# Side-chain swaps in a minibinder against a DUF488 domain-containing protein

The target was a DUF488 domain-containing protein.

Target sequence: MTFQIKRIYDDVSADDGCRVLVDRLWPRGVSTERARLDAWLKDVAPSPALRAWWNHDPARLDEFTARYRAELEGDTDTLRAVDELRQLAAHNPPTTTLLYGAKDPHVNHARVLAEYLAAPPHP

Starting binder sequence: NYYDDYYGGMYDYDSFAGEVPIFIRTNSQLMRRFARNGGLDNPESARFLIRLIRMRYERLLRLRQQ

Backbone model:
Amino acid sequence: MTFQIKRIYDDVSADDGCRVLVDRLWPRGVSTERARLDAWLKDVAPSPALRAWWNHDPARLDEFTARYRAELEGDTDTLRAVDELRQLAAHNPPTTTLLYGAKDPHVNHARVLAEYLAAPPHP
Amino acid sequence: NYYDDYYGGMYDYDSFAGEVPIFIRTNSQLMRRFARNGGLDNPESARFLIRLIRMRYERLLRLRQQ
């Protein structure tokens, strides 16, 4: 199974496969019908406190990445959401697309999440 | 406008009324995907889908209690 990221404002494609929104807040201007979502997993998103502290500051990206990985590995509600995401992907091969609203395609939590899901545990 | 700058105009759907349409639409799309992938013909996949929809409904009901 393969995870990729895509802005929710980009056109829907059949190649997207299983479509999962991974933001805590719903993106403005996006209808539920047009989003074509198979899931909205707001508990997989960074906690509100972590998000507010980070505020998408590129200088803090390394520390954000470490703290977000800790949430993905240790927070009960986050663990449950990650498990649901992996189960959805396993039942809907080959592709699961993680949708996000952030404008910066390189500095966003969806990229961190996709890398976490794709990587084996680091040695 | 912290969230507006980051998410392009996001707002919070933490209420029961706000999440009902999302619940309906996402389950409909998911059921259609399982049908297209043959998942409804596989008892284990069908059982997972039913369990998942029930779990989503239970989460929705907890919002009603808030």
């Amino acid at each position: 199974m393969t995870f990729q990221i895509k802005r929710i404002y980009d056109d829907v494609s059949a190649d997207d496969g299983c479509r999962v929104l991974v933001d805590r807040l719903w993106p403005r201007g996006v209808s539920t019908e047009r989003a074509r979502l198979d899931a909205w997993l707001k508990d997989v998103a960074p906690s509100p406190a972590l998000r507010a502290w980070w505020n998408h500051d590129p200088a803090r990206l390394d520390e954000f990445t470490a703290r977000y990985r800790a949430e993905l590995e240790g927070d009960t509600d986050t663990l449950r959401a990650v498990d649901e995401l992996r189960q959805l992907a396993a039942h809907n091969p080959p592709t699961t697309t993680l949708l996000y609203g952030a404008k910066d395609p390189h500095v966003n939590h969806a990229r961190v999440l996709a890398e976490y899901l794709a990587a084996p545990p680091h040695p | 406008n912290y969230y507006d700058d980051y998410y392009g105009g996001m707002y919070d759907y933490d209420s029961f009324a706000g999440e009902v349409p999302i619940f309906i639409r996402t389950n409909s799309q998911l059921m259609r995907r399982f049908a297209r992938n043959g998942g409804l013909d596989n008892p284990e996949s069908a059982r997972f889908l039913i369990r998942l929809i029930r779990m989503r409904y239970e989460r929705l009901l907890r919002l009603r209690q808030q």

All structures and binding outcomes here were computed predictions, not measurements.

## 1. Mutant D14T

Swapping D14 for threonine, in a loop of the starting binder, was predicted to be severely damaging. The aspartate had formed a salt bridge with target K42, and the mutant could not be placed on the target with confidence. Threonine has no charge to offer a lysine, so the lost ion pair was the likely cause. The starting design remained the running best.

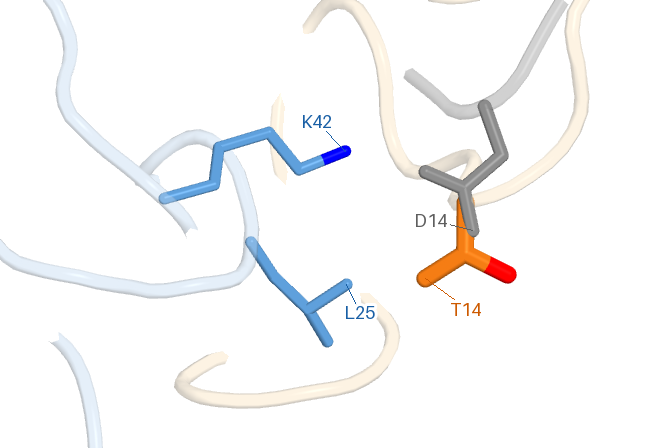
Binder swap D14T beside target L25 and K42, with the old side chain in gray, the new one in orange and target residues in blue. Only one of the repeated predictions is pictured each time, with dashes for its possible hydrogen bonds; the text follows the consensus of the predictions, so the two can differ.

## 2. Mutant Q29N

Predicted affinity rose with Q29N, in the binder's first helix. Glutamine had rested against target R36, whereas asparagine, one methylene shorter, made a hydrogen bond to the backbone of target L37. Binder T26 also gained contact with target D38 and A39, while binder Y6 lost its packing against target R51 and H56. The shorter amide probably let the helix sit more snugly along this target loop. The mutant became the running best.

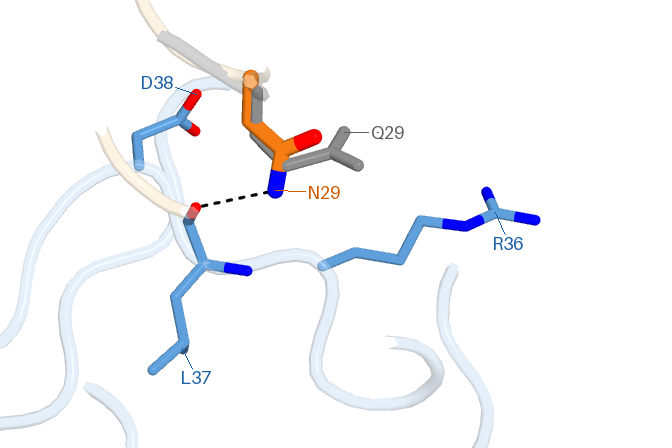
Binder swap Q29N with target R36, L37 and D38.

## 3. Mutant R33H

The swap R33H, a turn further along the same helix, was computed to be strongly unfavorable. Arginine had made a salt bridge with target D38 and a hydrogen bond to the backbone of target G17, while lying against target N92. With histidine, no reliable binding mode emerged. Being shorter and mostly neutral, it presumably supplied neither the reach nor the charge. Binder R33 was kept.

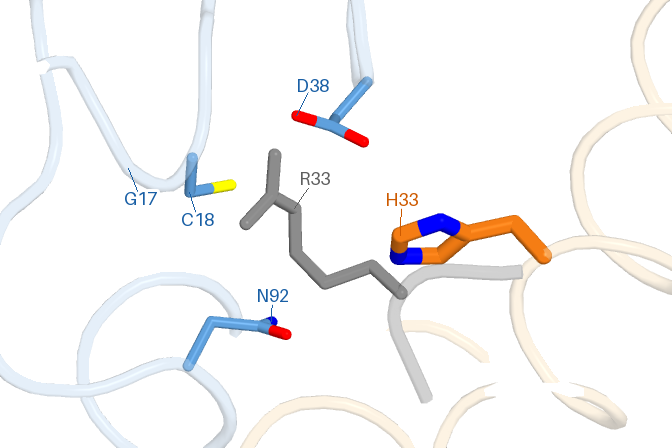
Binder swap R33H, overlaid on the earlier pose, with target G17, C18, D38 and N92.

## 4. Mutant F34H

At the next position in the helix, F34H was predicted to be tolerated, with little change either way. Phenylalanine had leaned on target H91. Histidine preserved that contact and added packing and a hydrogen bond with target N92, but binder R33 lost its packing against target D38. The gain and loss may have offset each other, and the swap was not carried forward.

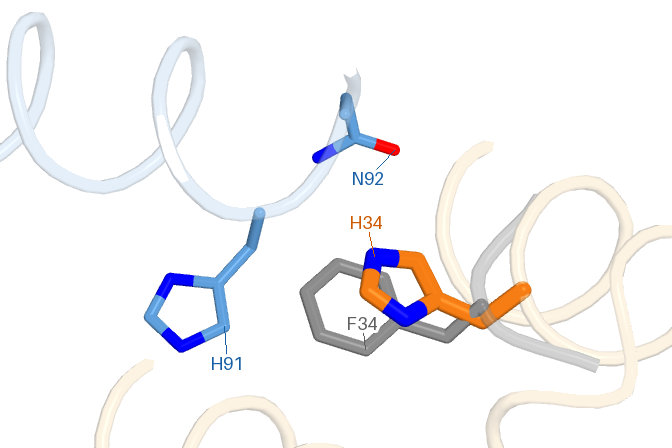
Binder swap F34H next to target H91 and N92.

## 5. Mutant G8Y

When G8, in the binder's opening loop, became tyrosine, predicted affinity fell steeply. Glycine had only grazed target R28 and G29, and the mutant had no dependable placement. There may have been no room for an aromatic ring, or the loop may have needed a backbone shape that glycine adopts most easily. The running best was unchanged.

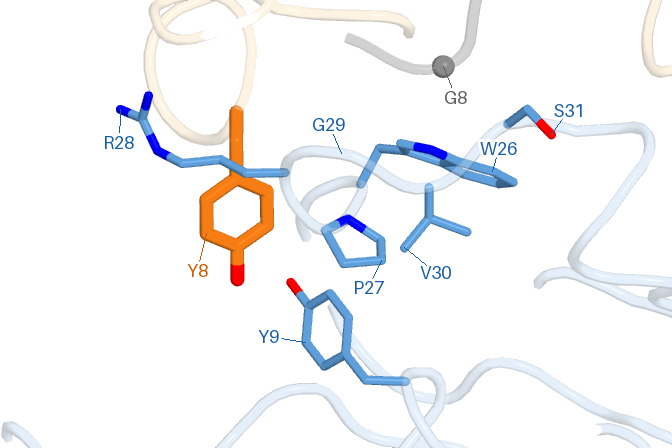
Binder swap G8Y, overlaid on the earlier pose, with target Y9 and the stretch from W26 to S31.

## 6. Mutant S45F

In the binder's second helix, S45F was predicted to be highly damaging. The serine had formed a hydrogen bond with target H91, and after the swap the model of the complex became uncertain. Phenylalanine both removes the hydroxyl and adds considerable bulk, and either change could have been responsible. Serine stayed.

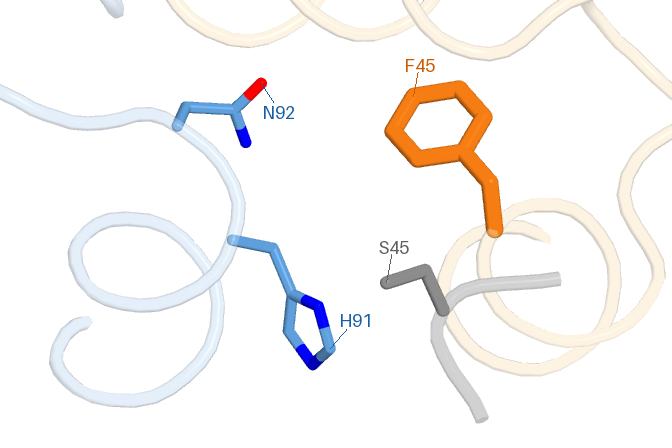
Binder swap S45F, superimposed on the earlier pose, near target H91 and N92.

## 7. Mutant G39R

The swap G39R, in the loop between the binder's helices, was computed to be favorable. Glycine had made no lasting contact with the target. Arginine lay against target H91 and formed a hydrogen bond to its backbone. A side chain long enough to reach this patch apparently extended the interface. This mutant, carrying Q29N and G39R, became the running best.

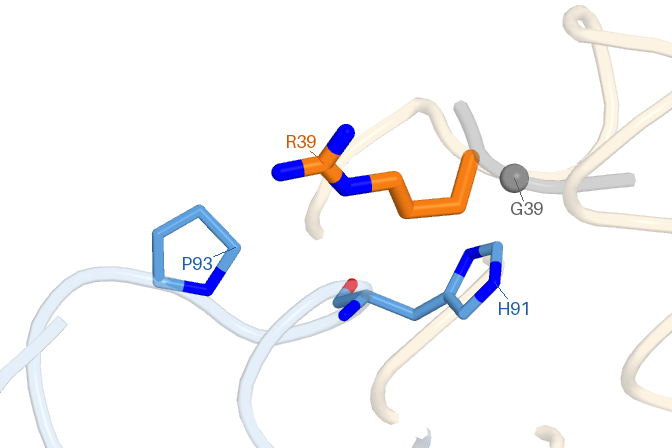
Binder swap G39R with target H91 and P93.

## 8. Mutant A17E

Predicted affinity stayed about level with A17E, early in the binder's first helix. Neither alanine nor glutamate engaged the target consistently, so the new charge had no evident partner. Elsewhere, binder D12 lost contact with target L25, as did binder R33 with target C18, at no apparent cost. The swap was not retained.

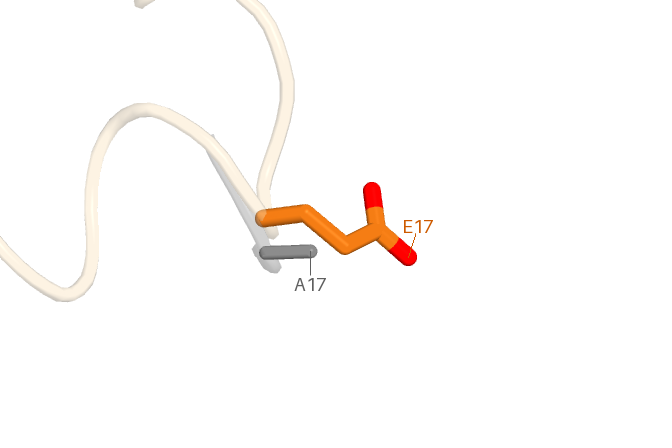
Binder swap A17E, with no target residue close enough to be drawn.

## 9. Mutant E19Q

Replacing E19 with glutamine, also in the first helix, raised predicted affinity. Glutamate had formed a salt bridge with target K42, whereas glutamine merely brushed target W40. The binder shifted on the target, and contact was lost between binder D12 and target L25 and between binder R56 and target A39.

These losses did not explain the gain. One possibility was that target K42 was already well served by binder D14, and that releasing the glutamate allowed a better overall fit. E19Q joined Q29N and G39R in the running best.

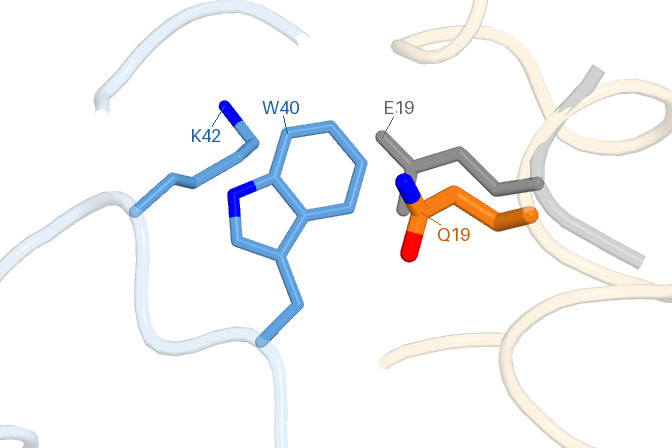
Binder swap E19Q beside target W40 and K42.

## 10. Mutant R25S

The swap R25S, midway along the first helix, was computed to be roughly neutral. Arginine had stretched across target T32 and E33, while serine made only glancing contact with target T32 and L37. Since both length and charge could be given up, the arginine's packing probably contributed little. The running best kept R25.

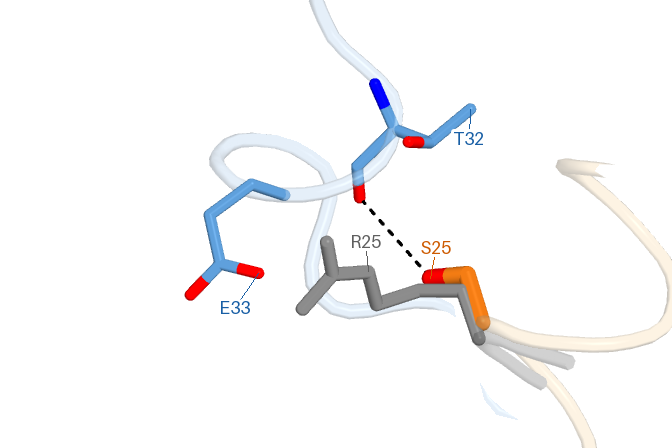
Binder swap R25S with target T32 and E33.

## 11. Mutant A17E

Made in a running best that now included E19Q, the swap A17E was again predicted to be tolerated without benefit. As before, neither side chain held a persistent contact with the target. The shift in the binder's placement had evidently left this position outside the interface, and alanine remained.

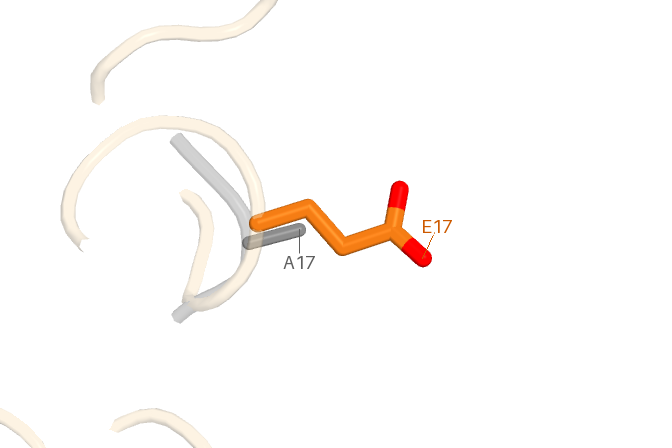
Binder swap A17E, without any target residue in drawing range.

## 12. Mutant R33L

With R33L in the first helix, predicted affinity dropped sharply. Arginine had lain against target C18 and N92 while bonding to target D38 and the backbone of target G17. The leucine mutant gave no trustworthy arrangement of the two proteins. Leucine suits a helix and packs well, so the result suggested that hydrophobic contact could not replace the arginine's charged, hydrogen-bonding tip. The swap was discarded.

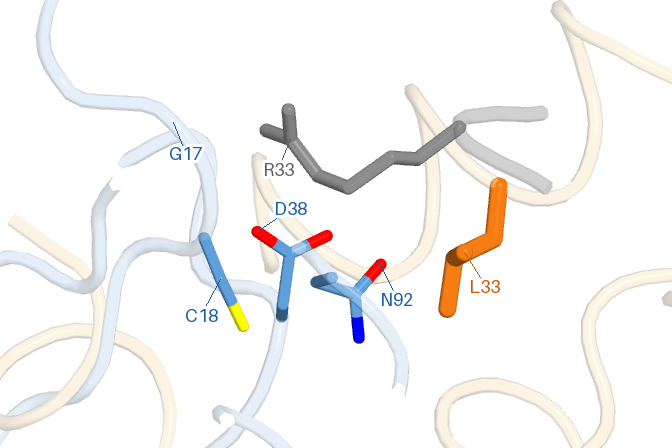
Binder swap R33L, superimposed on the earlier pose, among target G17, C18, D38 and N92.

## 13. Mutant F48Q

In the second helix, F48Q was computed to be very unfavorable. The phenyl ring had covered target Q87, L88 and H91, of which glutamine retained only H91. Binder L30 also lost contact with target D38, and binder R62 came close to the like charge of target R80, although binder R56 regained contact with target A39. A flexible polar amide was probably a poor cover for the nonpolar surface around target L88. Phenylalanine was kept.

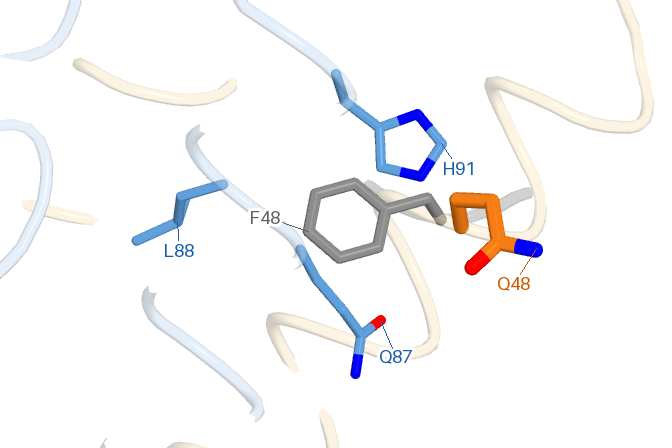
Binder swap F48Q against target Q87, L88 and H91.

## 14. Mutant L30H

Predicted affinity fell when L30, in the first helix, became histidine. Leucine had nestled against target D38 and L88. The mutant exchanged that packing for a backbone hydrogen bond with target D38 and a hydrogen bond to target N92, and binder R25 gained one to target T32. Polar groups must shed water to form such bonds, which may be why they did not repay the lost hydrophobic contact. The running best retained leucine.

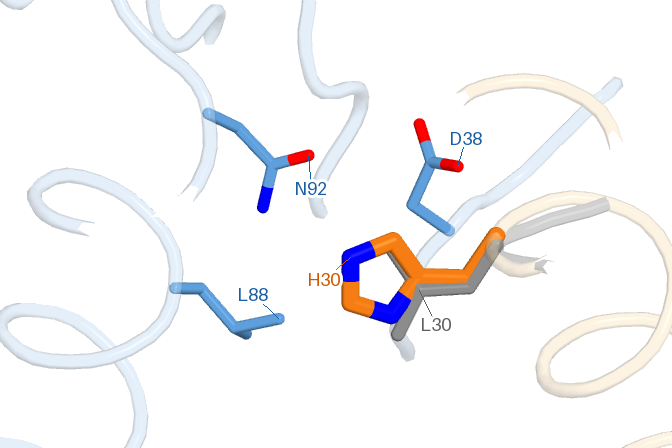
Binder swap L30H with target D38, L88 and N92.

## 15. Mutant R39F

In the loop joining the helices, R39F left predicted affinity essentially unchanged. Arginine had touched target H91 and P93 and bonded to the H91 backbone. Phenylalanine gave up that bond and settled against target N92 and P93. Taken with G39R, this suggested that a large side chain reaching the patch mattered more than its charge or a particular hydrogen bond. Arginine stayed in place.

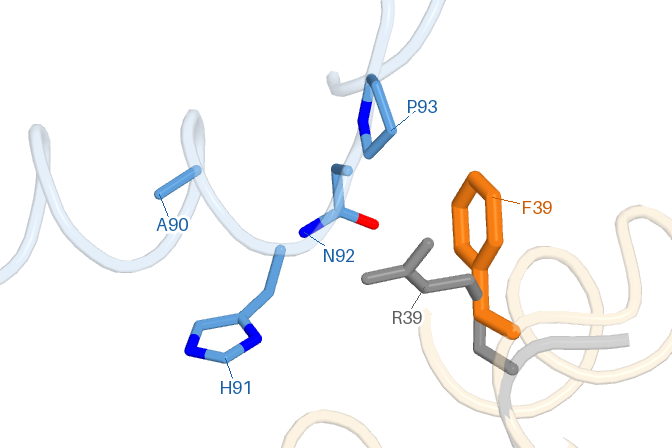
Binder swap R39F near target A90, H91, N92 and P93.

## 16. Mutant I22W

The first-helix swap I22W was predicted to be severely damaging. Isoleucine had fitted against target W26 and W40. Tryptophan kept these partners and also reached target T32 and L37, while binder N29 gained packing with target L37. The added contacts did not account for the outcome, though the large indole may have crowded a site better sized for isoleucine. The swap was dropped.

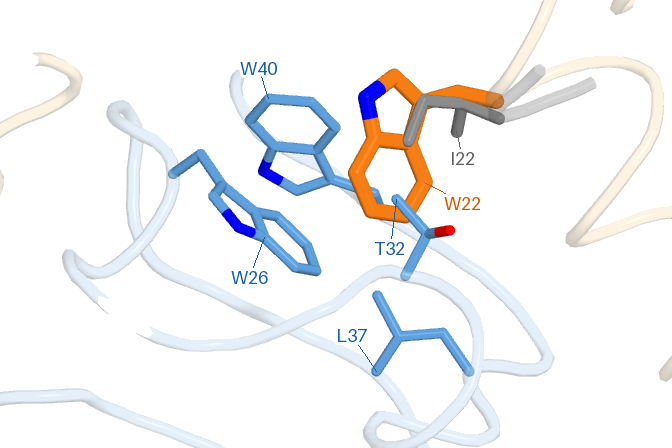
Binder swap I22W among target W26, T32, L37 and W40.

## 17. Mutant R56K

Exchanging R56 for lysine, in the second helix, was computed to be strongly unfavorable. Arginine had combined a hydrogen bond to the backbone of target D38 with a salt bridge to target E84. Lysine made neither and scarcely reached D38. The binder shifted, and a new salt bridge between binder R25 and target E33 did not compensate.

Because the positive charge was conserved, the likely requirement was arginine's broad guanidinium group, which can engage separate partners at once. Binder R56 was retained.

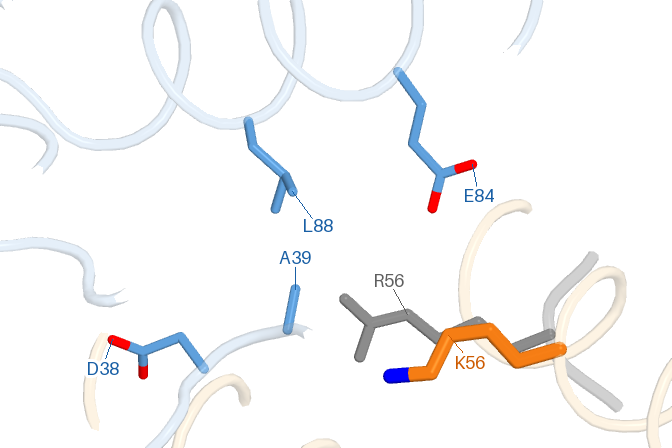
Binder swap R56K with target D38, A39, E84 and L88.

## 18. Mutant Y13F

The loop swap Y13F was predicted to be tolerated, performing about as well as the running best. Both rings rested against target W26 and W40. The aromatic ring therefore seemed to provide the useful contact, with the hydroxyl adding little. The swap was not carried forward.

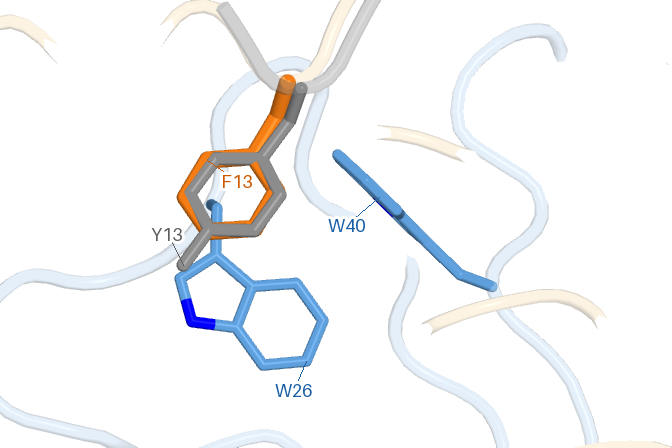
Binder swap Y13F beside target W26 and W40.

## 19. Mutant R33E

Reversing a charge in the first helix with R33E caused a large fall in predicted affinity. Where arginine had linked target D38 and the backbone of target G17, glutamate yielded no convincing complex. Repulsion from D38 may have contributed, but histidine and leucine had also been very damaging, so the loss of arginine's own interactions was the simplest common explanation. The running best stood.

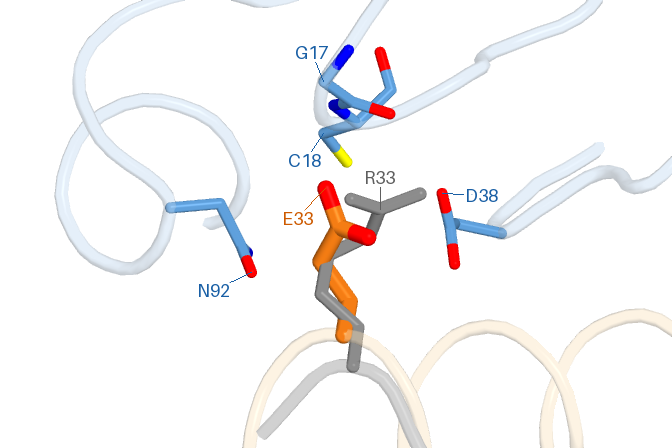
Binder swap R33E, overlaid on the earlier pose, with target G17, C18, D38 and N92.

## The resulting design and the target's preferences

The best design overall was mutant 9, which carried E19Q, Q29N and G39R. Its predicted affinity was far above that of the starting binder, and its interface was modelled with confidence.

Final binder sequence: NYYDDYYGGMYDYDSFAGQVPIFIRTNSNLMRRFARNGRLDNPESARFLIRLIRMRYERLLRLRQQ

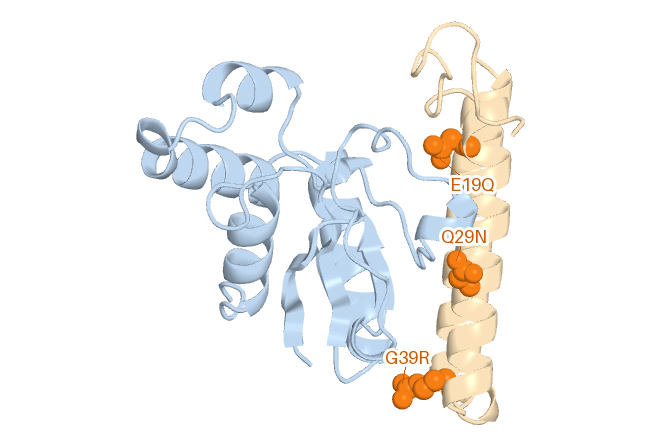
The whole final complex, with the target in pale blue, the binder in pale orange and the side chains that differ from the start as orange spheres.

The predictions favored a binder that gripped the target loop around L37 and D38 with precisely sized polar groups. That meant arginine at binder position 33 for target D38 and the G17 backbone, arginine at 56 for target E84 and the D38 backbone, and asparagine at 29 for the backbone of target L37. Near target K42, they favored aspartate at binder position 14 but neutral glutamine at 19.

Nonpolar side chains were preferred alongside these anchors, with binder L30 and F48 against target L88 and binder I22 against target W26 and W40. Either tyrosine or phenylalanine served at binder position 13, and either arginine or phenylalanine at 39, where a large side chain reached the target near H91 and P93. Binder positions 17, 25 and 34 accepted the swaps tried.

The changes to avoid, by these predictions, were replacing either anchoring arginine (even with lysine at 56), removing the charge at 14, putting polar residues at 30 or 48, and introducing bulky rings at binder positions 8, 22 or 45.